# Mutating a nanobody against YuzD

The target is YuzD, a disulfide oxidoreductase from Bacillales. The site is a mostly helical surface with neighbouring loops, running from P21 and W29 to R36 and across to R90, L91 and K92.

Target sequence: MGVKVTVYGSDVRCASCVNAPGSKETYEWIQAAIARKYGEKAAISYSYFDINRDDQPDADDTLLEQLQSDELFYPLVLVEEEIVGEGSPRLKPIYKALESHGIAEPSST

Starting nanobody: QVQLVESGGGLVQAGGSLRLSCAASGSTSSIYEMGWYRQAPGKQRELVAVIYSGRPPEYADSVEGRSTISSDNAKNTVYLQLSSLKPEDTAVYYCNAVLLTAGSAIEFDDYWGQGTQVTVSS

Folding the sequences together gives this model.
Amino acid sequence: MGVKVTVYGSDVRCASCVNAPGSKETYEWIQAAIARKYGEKAAISYSYFDINRDDQPDADDTLLEQLQSDELFYPLVLVEEEIVGEGSPRLKPIYKALESHGIAEPSST
Amino acid sequence: QVQLVESGGGLVQAGGSLRLSCAASGSTSSIYEMGWYRQAPGKQRELVAVIYSGRPPEYADSVEGRSTISSDNAKNTVYLQLSSLKPEDTAVYYCNAVLLTAGSAIEFDDYWGQGTQVTVSS
Repeated sequence: MGVKVTVYGSDVRCASCVNAPGSKETYEWIQAAIARKYGEKAAISYSYFDINRDDQPDADDTLLEQLQSDELFYPLVLVEEEIVGEGSPRLKPIYKALESHGIAEPSST
Repeated sequence: QVQLVESGGGLVQAGGSLRLSCAASGSTSSIYEMGWYRQAPGKQRELVAVIYSGRPPEYADSVEGRSTISSDNAKNTVYLQLSSLKPEDTAVYYCNAVLLTAGSAIEFDDYWGQGTQVTVSS
């Protein structure tokens, strides 16, 4: 029960991305950044799907096909059903989408 | 333990530029992110720019297009280049470093410099 953050990724790195973080590193980075901004108590759930697996019943088959055909680029990040980043995701779109679903920074006062 | 020392602040006329520096020392290999924050009189501290290892930097909307954060790993130093400065950029600028222990439970250690004053006159 919470706002869903989903990442689709692959262990395969592109030739031009030799120094870039992988999809799982990106998934972990997003989780750390969200935890830092919104706290560990925020009602957020996380899922990761590997685009090279075909035994993932909870994954969106249309997104898998688009990623496999290079119509979309991994790592692909969704907040609920909204794509908020692909290829090289940035944190601001993720934060804006989380806040549009009711996630707020903890009050310090 | 990480220690941060800022430098490069000062008085500058509107439209001018400054480069702020933050030198890190101590256990710097554990630094996960570094960034710049600022606090103007009567306001809360706000993010200016942040840089993560191996990723594009992120900027506050108020400085996007007028600032560049960069790093020199050989010197353990992070820079903030500010240009097209405005009087509302007047603030104390603080360097921040975040250390993160990997795992299912995320713990953050924040380290802060003493701050460097930037004053933009009209």

Numbering is sequential along each chain and follows no antibody scheme. All structures and changes in binding here come from computation, not experiment. Each mutant is built on the running best and compared with it, beginning with the starting nanobody. Mutations are always in the binder.

## Mutant 1: Y32->F + Y52->I + I106->Y + F108->I

Y32 in CDR1 grazes target W29 and A32, and Y52 in CDR2 lies against W29 and L91. In CDR3, I106 rests on target A32, while F108 covers A32, A35 and R36.

The set is predicted to be harmful, and the complex cannot be modelled reliably. Losing the rings at 52 and 108 may weaken the packing, but no single mutation can be blamed.

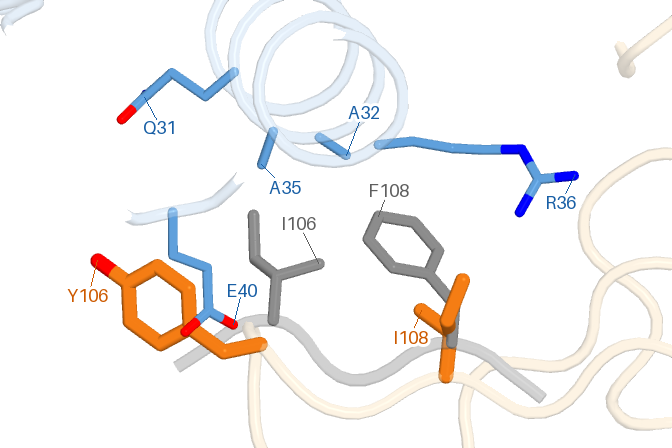
F108->I and I106->Y overlaid on the earlier pose near target A32, A35 and R36, with old side chains gray, new ones orange and target residues blue. These views use one predicted model apiece and draw its polar contacts as dashes; the text counts only contacts that most of the models share.

## Mutant 2: Y32->I + E58->Y + F108->I + D110->S

Alongside Y32 and F108, this changes CDR2's E58, which contacts target R90 and L91 and hydrogen bonds to the backbone of L91 and K92. D110 in CDR3 has a salt bridge to target R36.

Together they are expected to hurt, and no dependable pose emerges. Serine cannot keep the salt bridge, which is one possible cost among several.

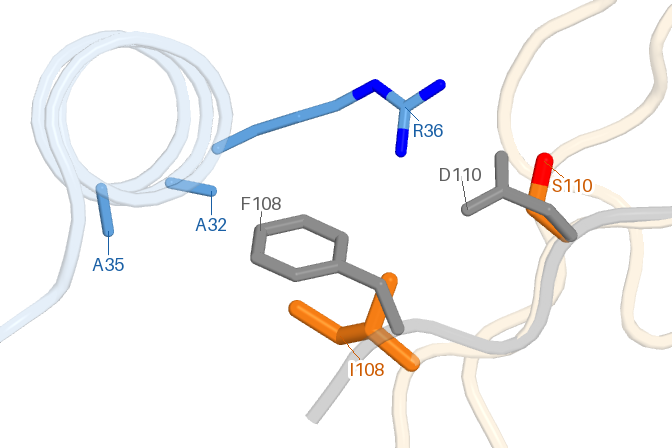
F108->I and D110->S overlaid on the earlier pose beside target A32, A35 and R36.

## Mutant 3: N96->T

N96, at the base of CDR3, only brushes target R36.

The mutation is predicted to be harmful and leaves the binding mode uncertain. So light a contact does not explain that, though asparagine might help shape the loop.

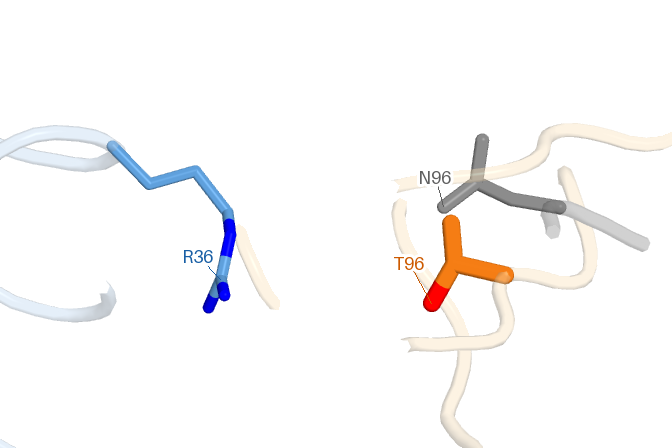
N96->T next to target R36.

## Mutant 4: R55->K + P57->R + F108->P + D110->E

R55 in CDR2 stretches over target P21, T26 and W29, hydrogen bonding to T26 and the E25 backbone. P57 just reaches target R90, while F108 and D110 both engage R36.

This combination is expected to hurt, and the model cannot place it with confidence. Removing one proline and adding another could disturb both loops, so the starting nanobody remains the running best.

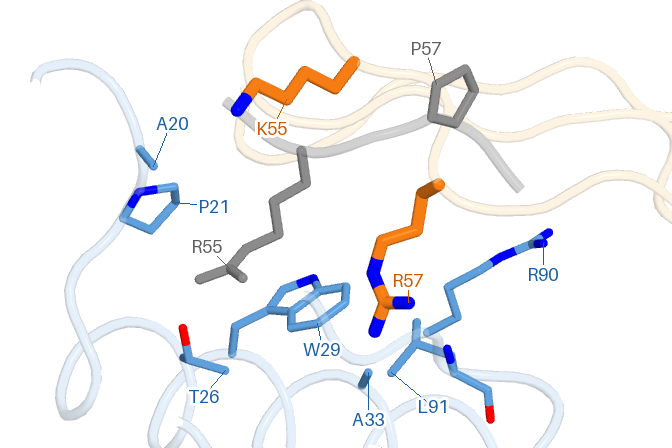
R55->K and P57->R overlaid on the earlier pose among target P21, T26, W29 and R90.

## Mutant 5: R55->F

Here R55 changes alone, putting at stake its packing on target P21, T26 and W29 and its hydrogen bonds to T26 and E25.

The swap is expected to help a great deal, and it becomes the running best. F55 gives up the hydrogen bonds and sits against target P21, E25, T26 and W29, while binder Y32 settles onto A32. A patch lined by proline and tryptophan probably suits a rigid, nonpolar ring better than a flexible charge that is costly to strip of water.

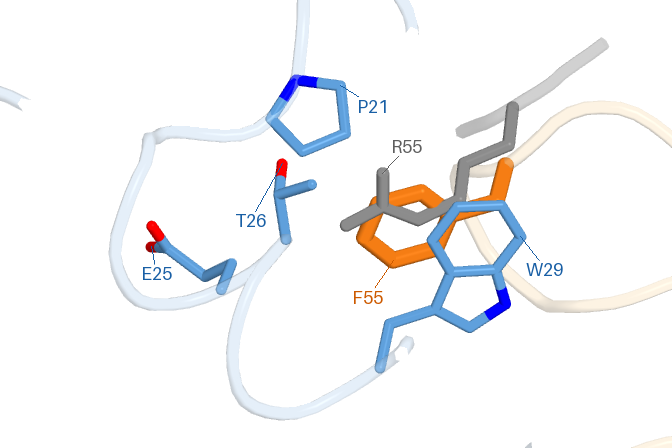
R55->F with target P21, E25, T26 and W29.

## Mutant 6: F55->I

F55 occupies the patch formed by target P21, E25, T26 and W29.

Isoleucine is predicted to be very harmful, with no trustworthy pose. Being hydrophobic is apparently not enough here: a short, branched side chain probably cannot cover the surface that a flat ring does.

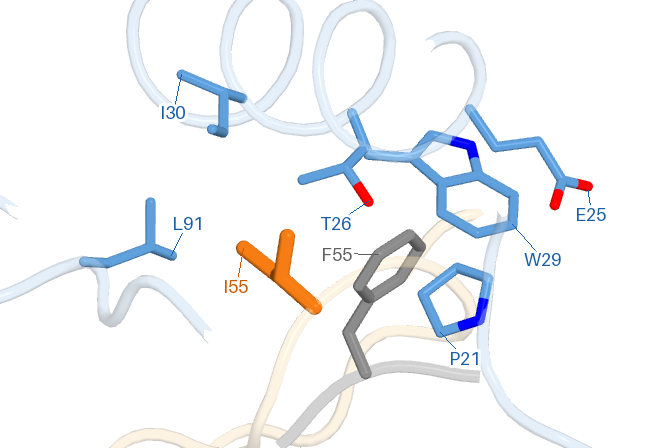
F55->I with target P21, E25, T26 and W29.

## Mutant 7: F108->M

In the running best, F108 lies against target A35 and R36.

Expect this one to hurt badly, as the predicted complex is no longer well defined. An aromatic face can pack against both alanine and arginine, and flexible methionine may be a poor substitute.

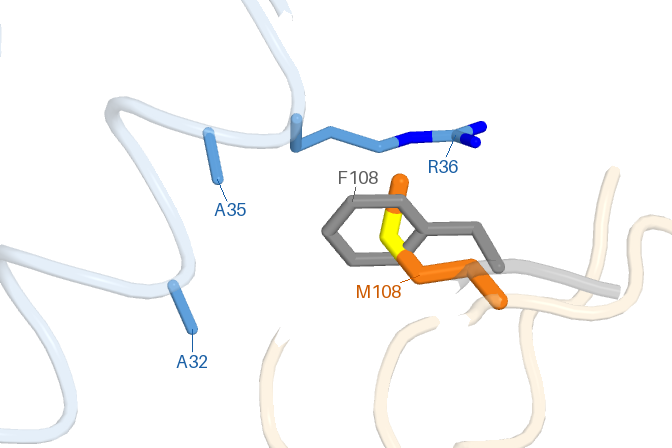
F108->M overlaid on the earlier pose by target A32, A35 and R36.

## Mutant 8: P56->Y

P56 in CDR2 now leans on target R90.

Tyrosine is predicted to be harmful. It still contacts R90, so the contacts offer no explanation. Proline's restraint on the backbone may help present the neighbouring F55.

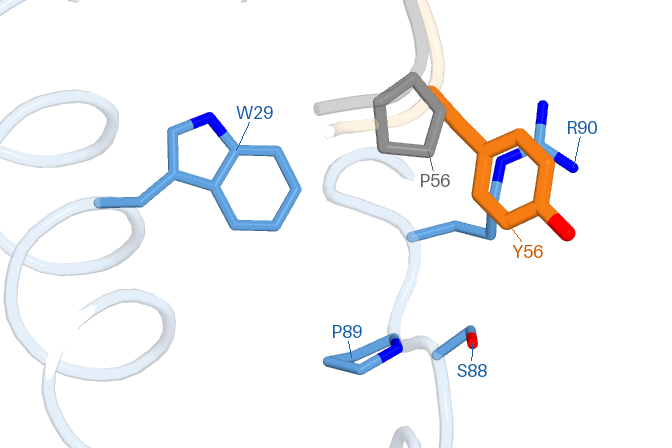
P56->Y near target W29, P89 and R90.

## Mutant 9: Y32->I + F55->Y + E58->K + V98->Y

Y32 rests on target A32, F55 on the W29 patch, and CDR3's V98 on R36. E58 now forms a salt bridge with target R90, touches L91 and hydrogen bonds to its backbone.

The group is expected to hurt severely and yields no reliable complex. Lysine at 58 would bring positive charge toward target R90 and K92, although the other mutations could matter as much.

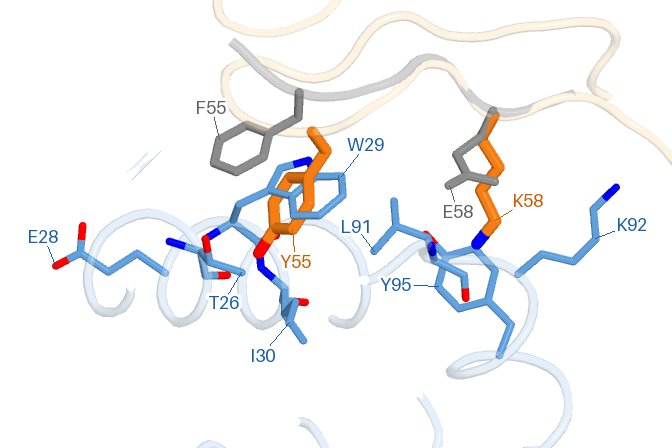
F55->Y and E58->K overlaid on the earlier pose near target W29, L91, K92 and Y95.

## Mutant 10: E33->D

E33 in CDR1 makes a salt bridge with target R36.

Shortening it is predicted to be harmful. D33 keeps the bridge, but binder E58 loses its hydrogen bond to the target L91 backbone. Perhaps the shorter acid reaches R36 only by shifting the binder a little.

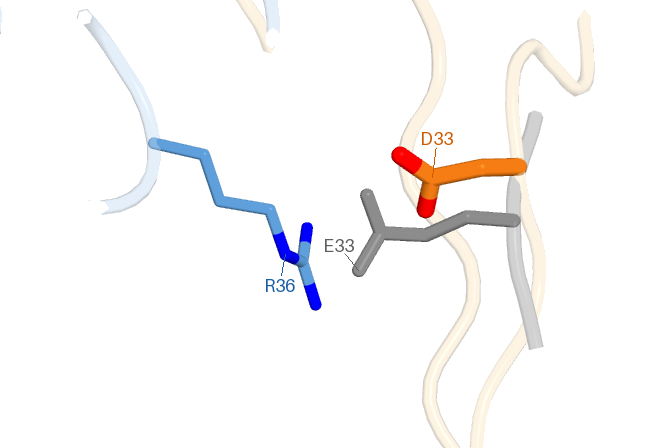
E33->D facing target R36.

## Mutant 11: E33->Q + F55->Y + P56->L + V98->T

E33 and V98 both meet target R36, F55 covers the W29 patch, and P56 touches R90.

These are predicted to be strongly harmful, and the pose becomes uncertain. Neutralizing E33 and freeing the backbone at 56 are both plausible causes. Tyrosine at 55 again comes with other mutations, so its own effect is unknown.

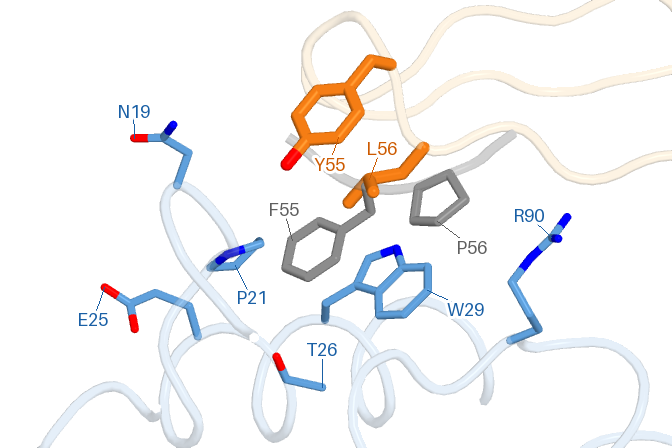
F55->Y and P56->L overlaid on the earlier pose by target P21, W29 and R90.

## Mutant 12: Y32->G + F55->W + N96->S + F108->M

Y32 contacts target A32 and F55 the W29 patch. N96 now hydrogen bonds to target R36, and F108 lies against A35 and R36.

The mutant is expected to hurt greatly, with no convincing placement on the target. F108->M did similar damage alone, so this says little about tryptophan at 55.

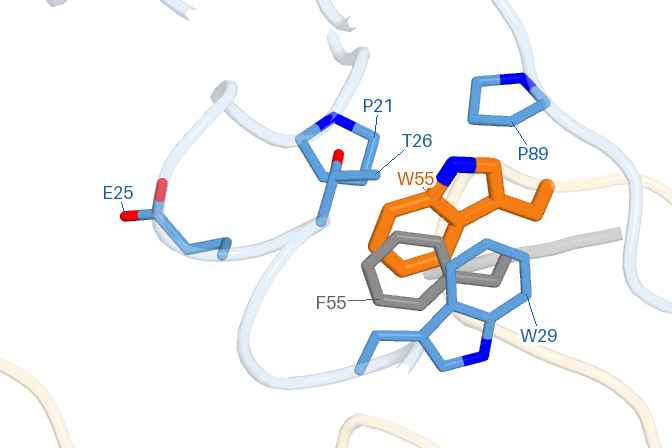
F55->W among target P21, E25, T26 and W29.

## Mutant 13: E58->Y

E58 holds the salt bridge to target R90, along with packing and a backbone hydrogen bond at L91.

Tyrosine is predicted to be very helpful, and this is the new running best. Y58 trades those contacts for packing against target K92 and Y95. A ring on the lysine's hydrocarbon stem and a neighbouring aromatic is probably worth more than an exposed ion pair. The same mutation was in mutant 2, which shows how a group can hide a useful change.

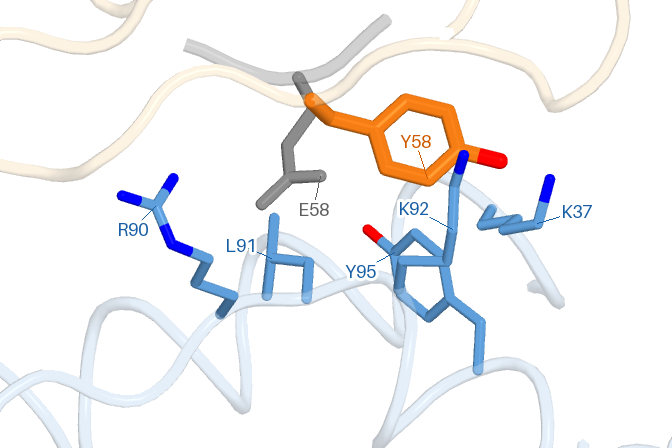
E58->Y with target R90, L91, K92 and Y95.

## Mutant 14: Y32->F + P57->A + Y58->D + A105->G

Y32 sits on target A32, and Y58 on K92 and Y95. P57 and CDR3's A105 only skim target R90 and E40, respectively.

Overall, the set is expected to hurt. F32 spreads across target W29, A32 and A33, and A57 and G105 stay marginal. D58 merely grazes L91, K92 and Y95, and binder Y37 loses a hydrogen bond to R36. Losing the ring at 58 is the likeliest cost, given mutant 13.

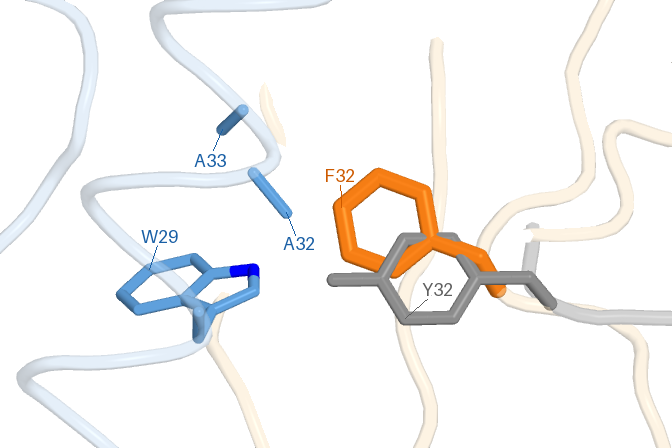
Y32->F against target W29, A32 and A33.

## Mutant 15: Y32->F + G54->R + V98->A + G103->E

Y32 rests on target A32. G54 in CDR2 and V98 have only faint contact with target P21 and R36, respectively, and G103 in CDR3 has no consistent partner.

This combination is expected to help, and all of it carries into the running best. F32 again covers target W29, A32 and A33. R54 lies on P21, forms a salt bridge with E25 and hydrogen bonds to the N19 and A20 backbone, though it comes near the positive R13. A98 meets R36, while E103 finds no lasting contact.

Elsewhere, binder E33 adds packing on target R36, and I106 on A35 and E40. The binder-to-target contacts from Y37 to R36, P56 to W29 and F108 to A35 disappear. The broader coverage at 32 and 54 plausibly drives the gain, but neither is isolated.

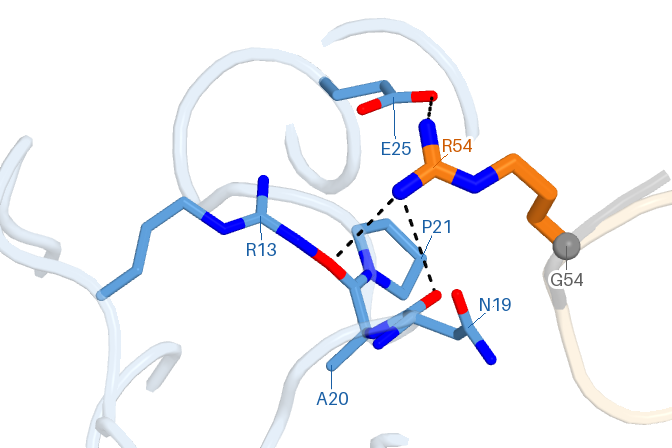
G54->R with target R13, N19, A20, P21 and E25.

## Mutant 16: F32->K

F32 lies across target W29, A32 and A33.

Lysine is predicted to be harmful. It keeps no stable contact with the target, and binder Y58 picking up L91 does not compensate. This nonpolar stretch of helix probably has little to offer a charged side chain.

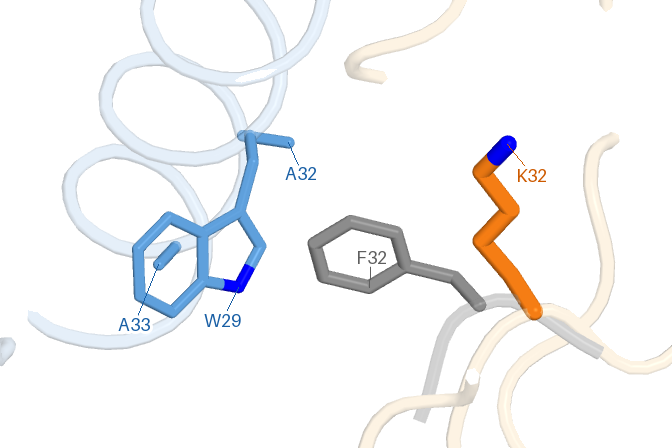
F32->K beside target W29, A32 and A33.

## Mutant 17: Y52->F + F55->M + Y59->R + D110->Y

Y52 contacts target W29 and L91, and F55 fills the W29 patch. Y59 hydrogen bonds through its own backbone to target K92, and D110 pairs with R36.

The prediction is that these hurt badly, leaving no dependable pose. The ring at 55 and a salt bridge go at once, and arginine at 59 may be unwelcome near K92. Their shares cannot be separated.

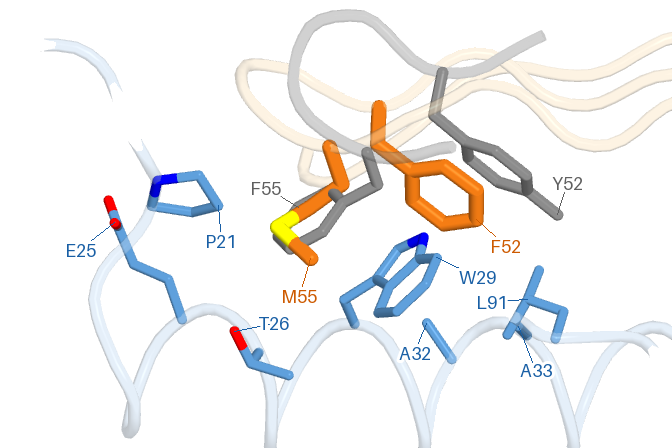
F55->M and Y52->F near target P21, T26, W29 and L91.

## Mutant 18: R54->K

R54 contacts target P21, pairs with E25, hydrogen bonds to the N19 and A20 backbone and sits close to R13.

Lysine is predicted to be harmless but no real gain, so the running best stays. K54 keeps the P21 packing and the E25 salt bridge, losing both the backbone bonds and the close approach to R13. Either those bonds matter little, or reduced repulsion offsets their loss.

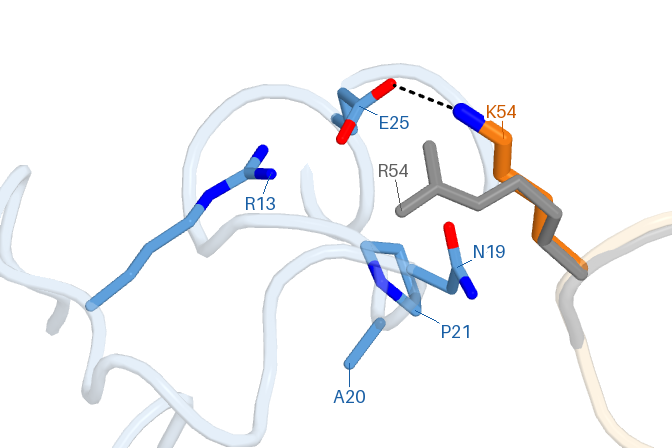
R54->K with target R13, N19, A20, P21 and E25.

## The final design and what YuzD wants

The overall best is mutant 15, which carries Y32->F + G54->R + R55->F + E58->Y + V98->A + G103->E. It is predicted to bind far better than the start, with a confidently modelled interface.

Final nanobody: QVQLVESGGGLVQAGGSLRLSCAASGSTSSIFEMGWYRQAPGKQRELVAVIYSRFPPYYADSVEGRSTISSDNAKNTVYLQLSSLKPEDTAVYYCNAALLTAESAIEFDDYWGQGTQVTVSS

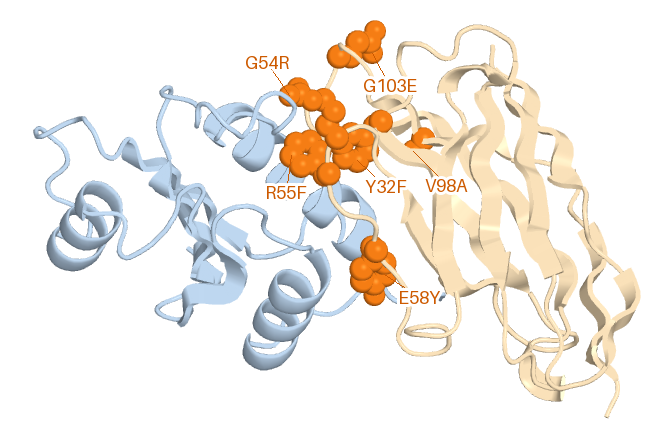
The final complex, with the target pale blue, the binder pale orange and side chains that differ from the start as orange spheres.

Above all, the predictions favor well-placed aromatic rings. Binder F55 on the target's P21 and W29 patch and Y58 against K92 and Y95 give the largest gains, and F108 by R36 is worth keeping. Binder F32 and Y52 add packing around W29, though Y52 is never changed alone.

Around target R36, the predictions favor the full-length acid E33 and the amide N96, with D110 supplying another salt bridge. Binder D61 and E64 pair with target K92 but are never varied. At binder position 54, arginine and lysine serve about equally beside target E25.

The predictions argue against isoleucine or arginine at 55, methionine at 108, lysine at 32, aspartate at 33, threonine at 96 and tyrosine in place of P56. They also caution against protecting every polar contact, since both of the largest gains exchange one for a ring.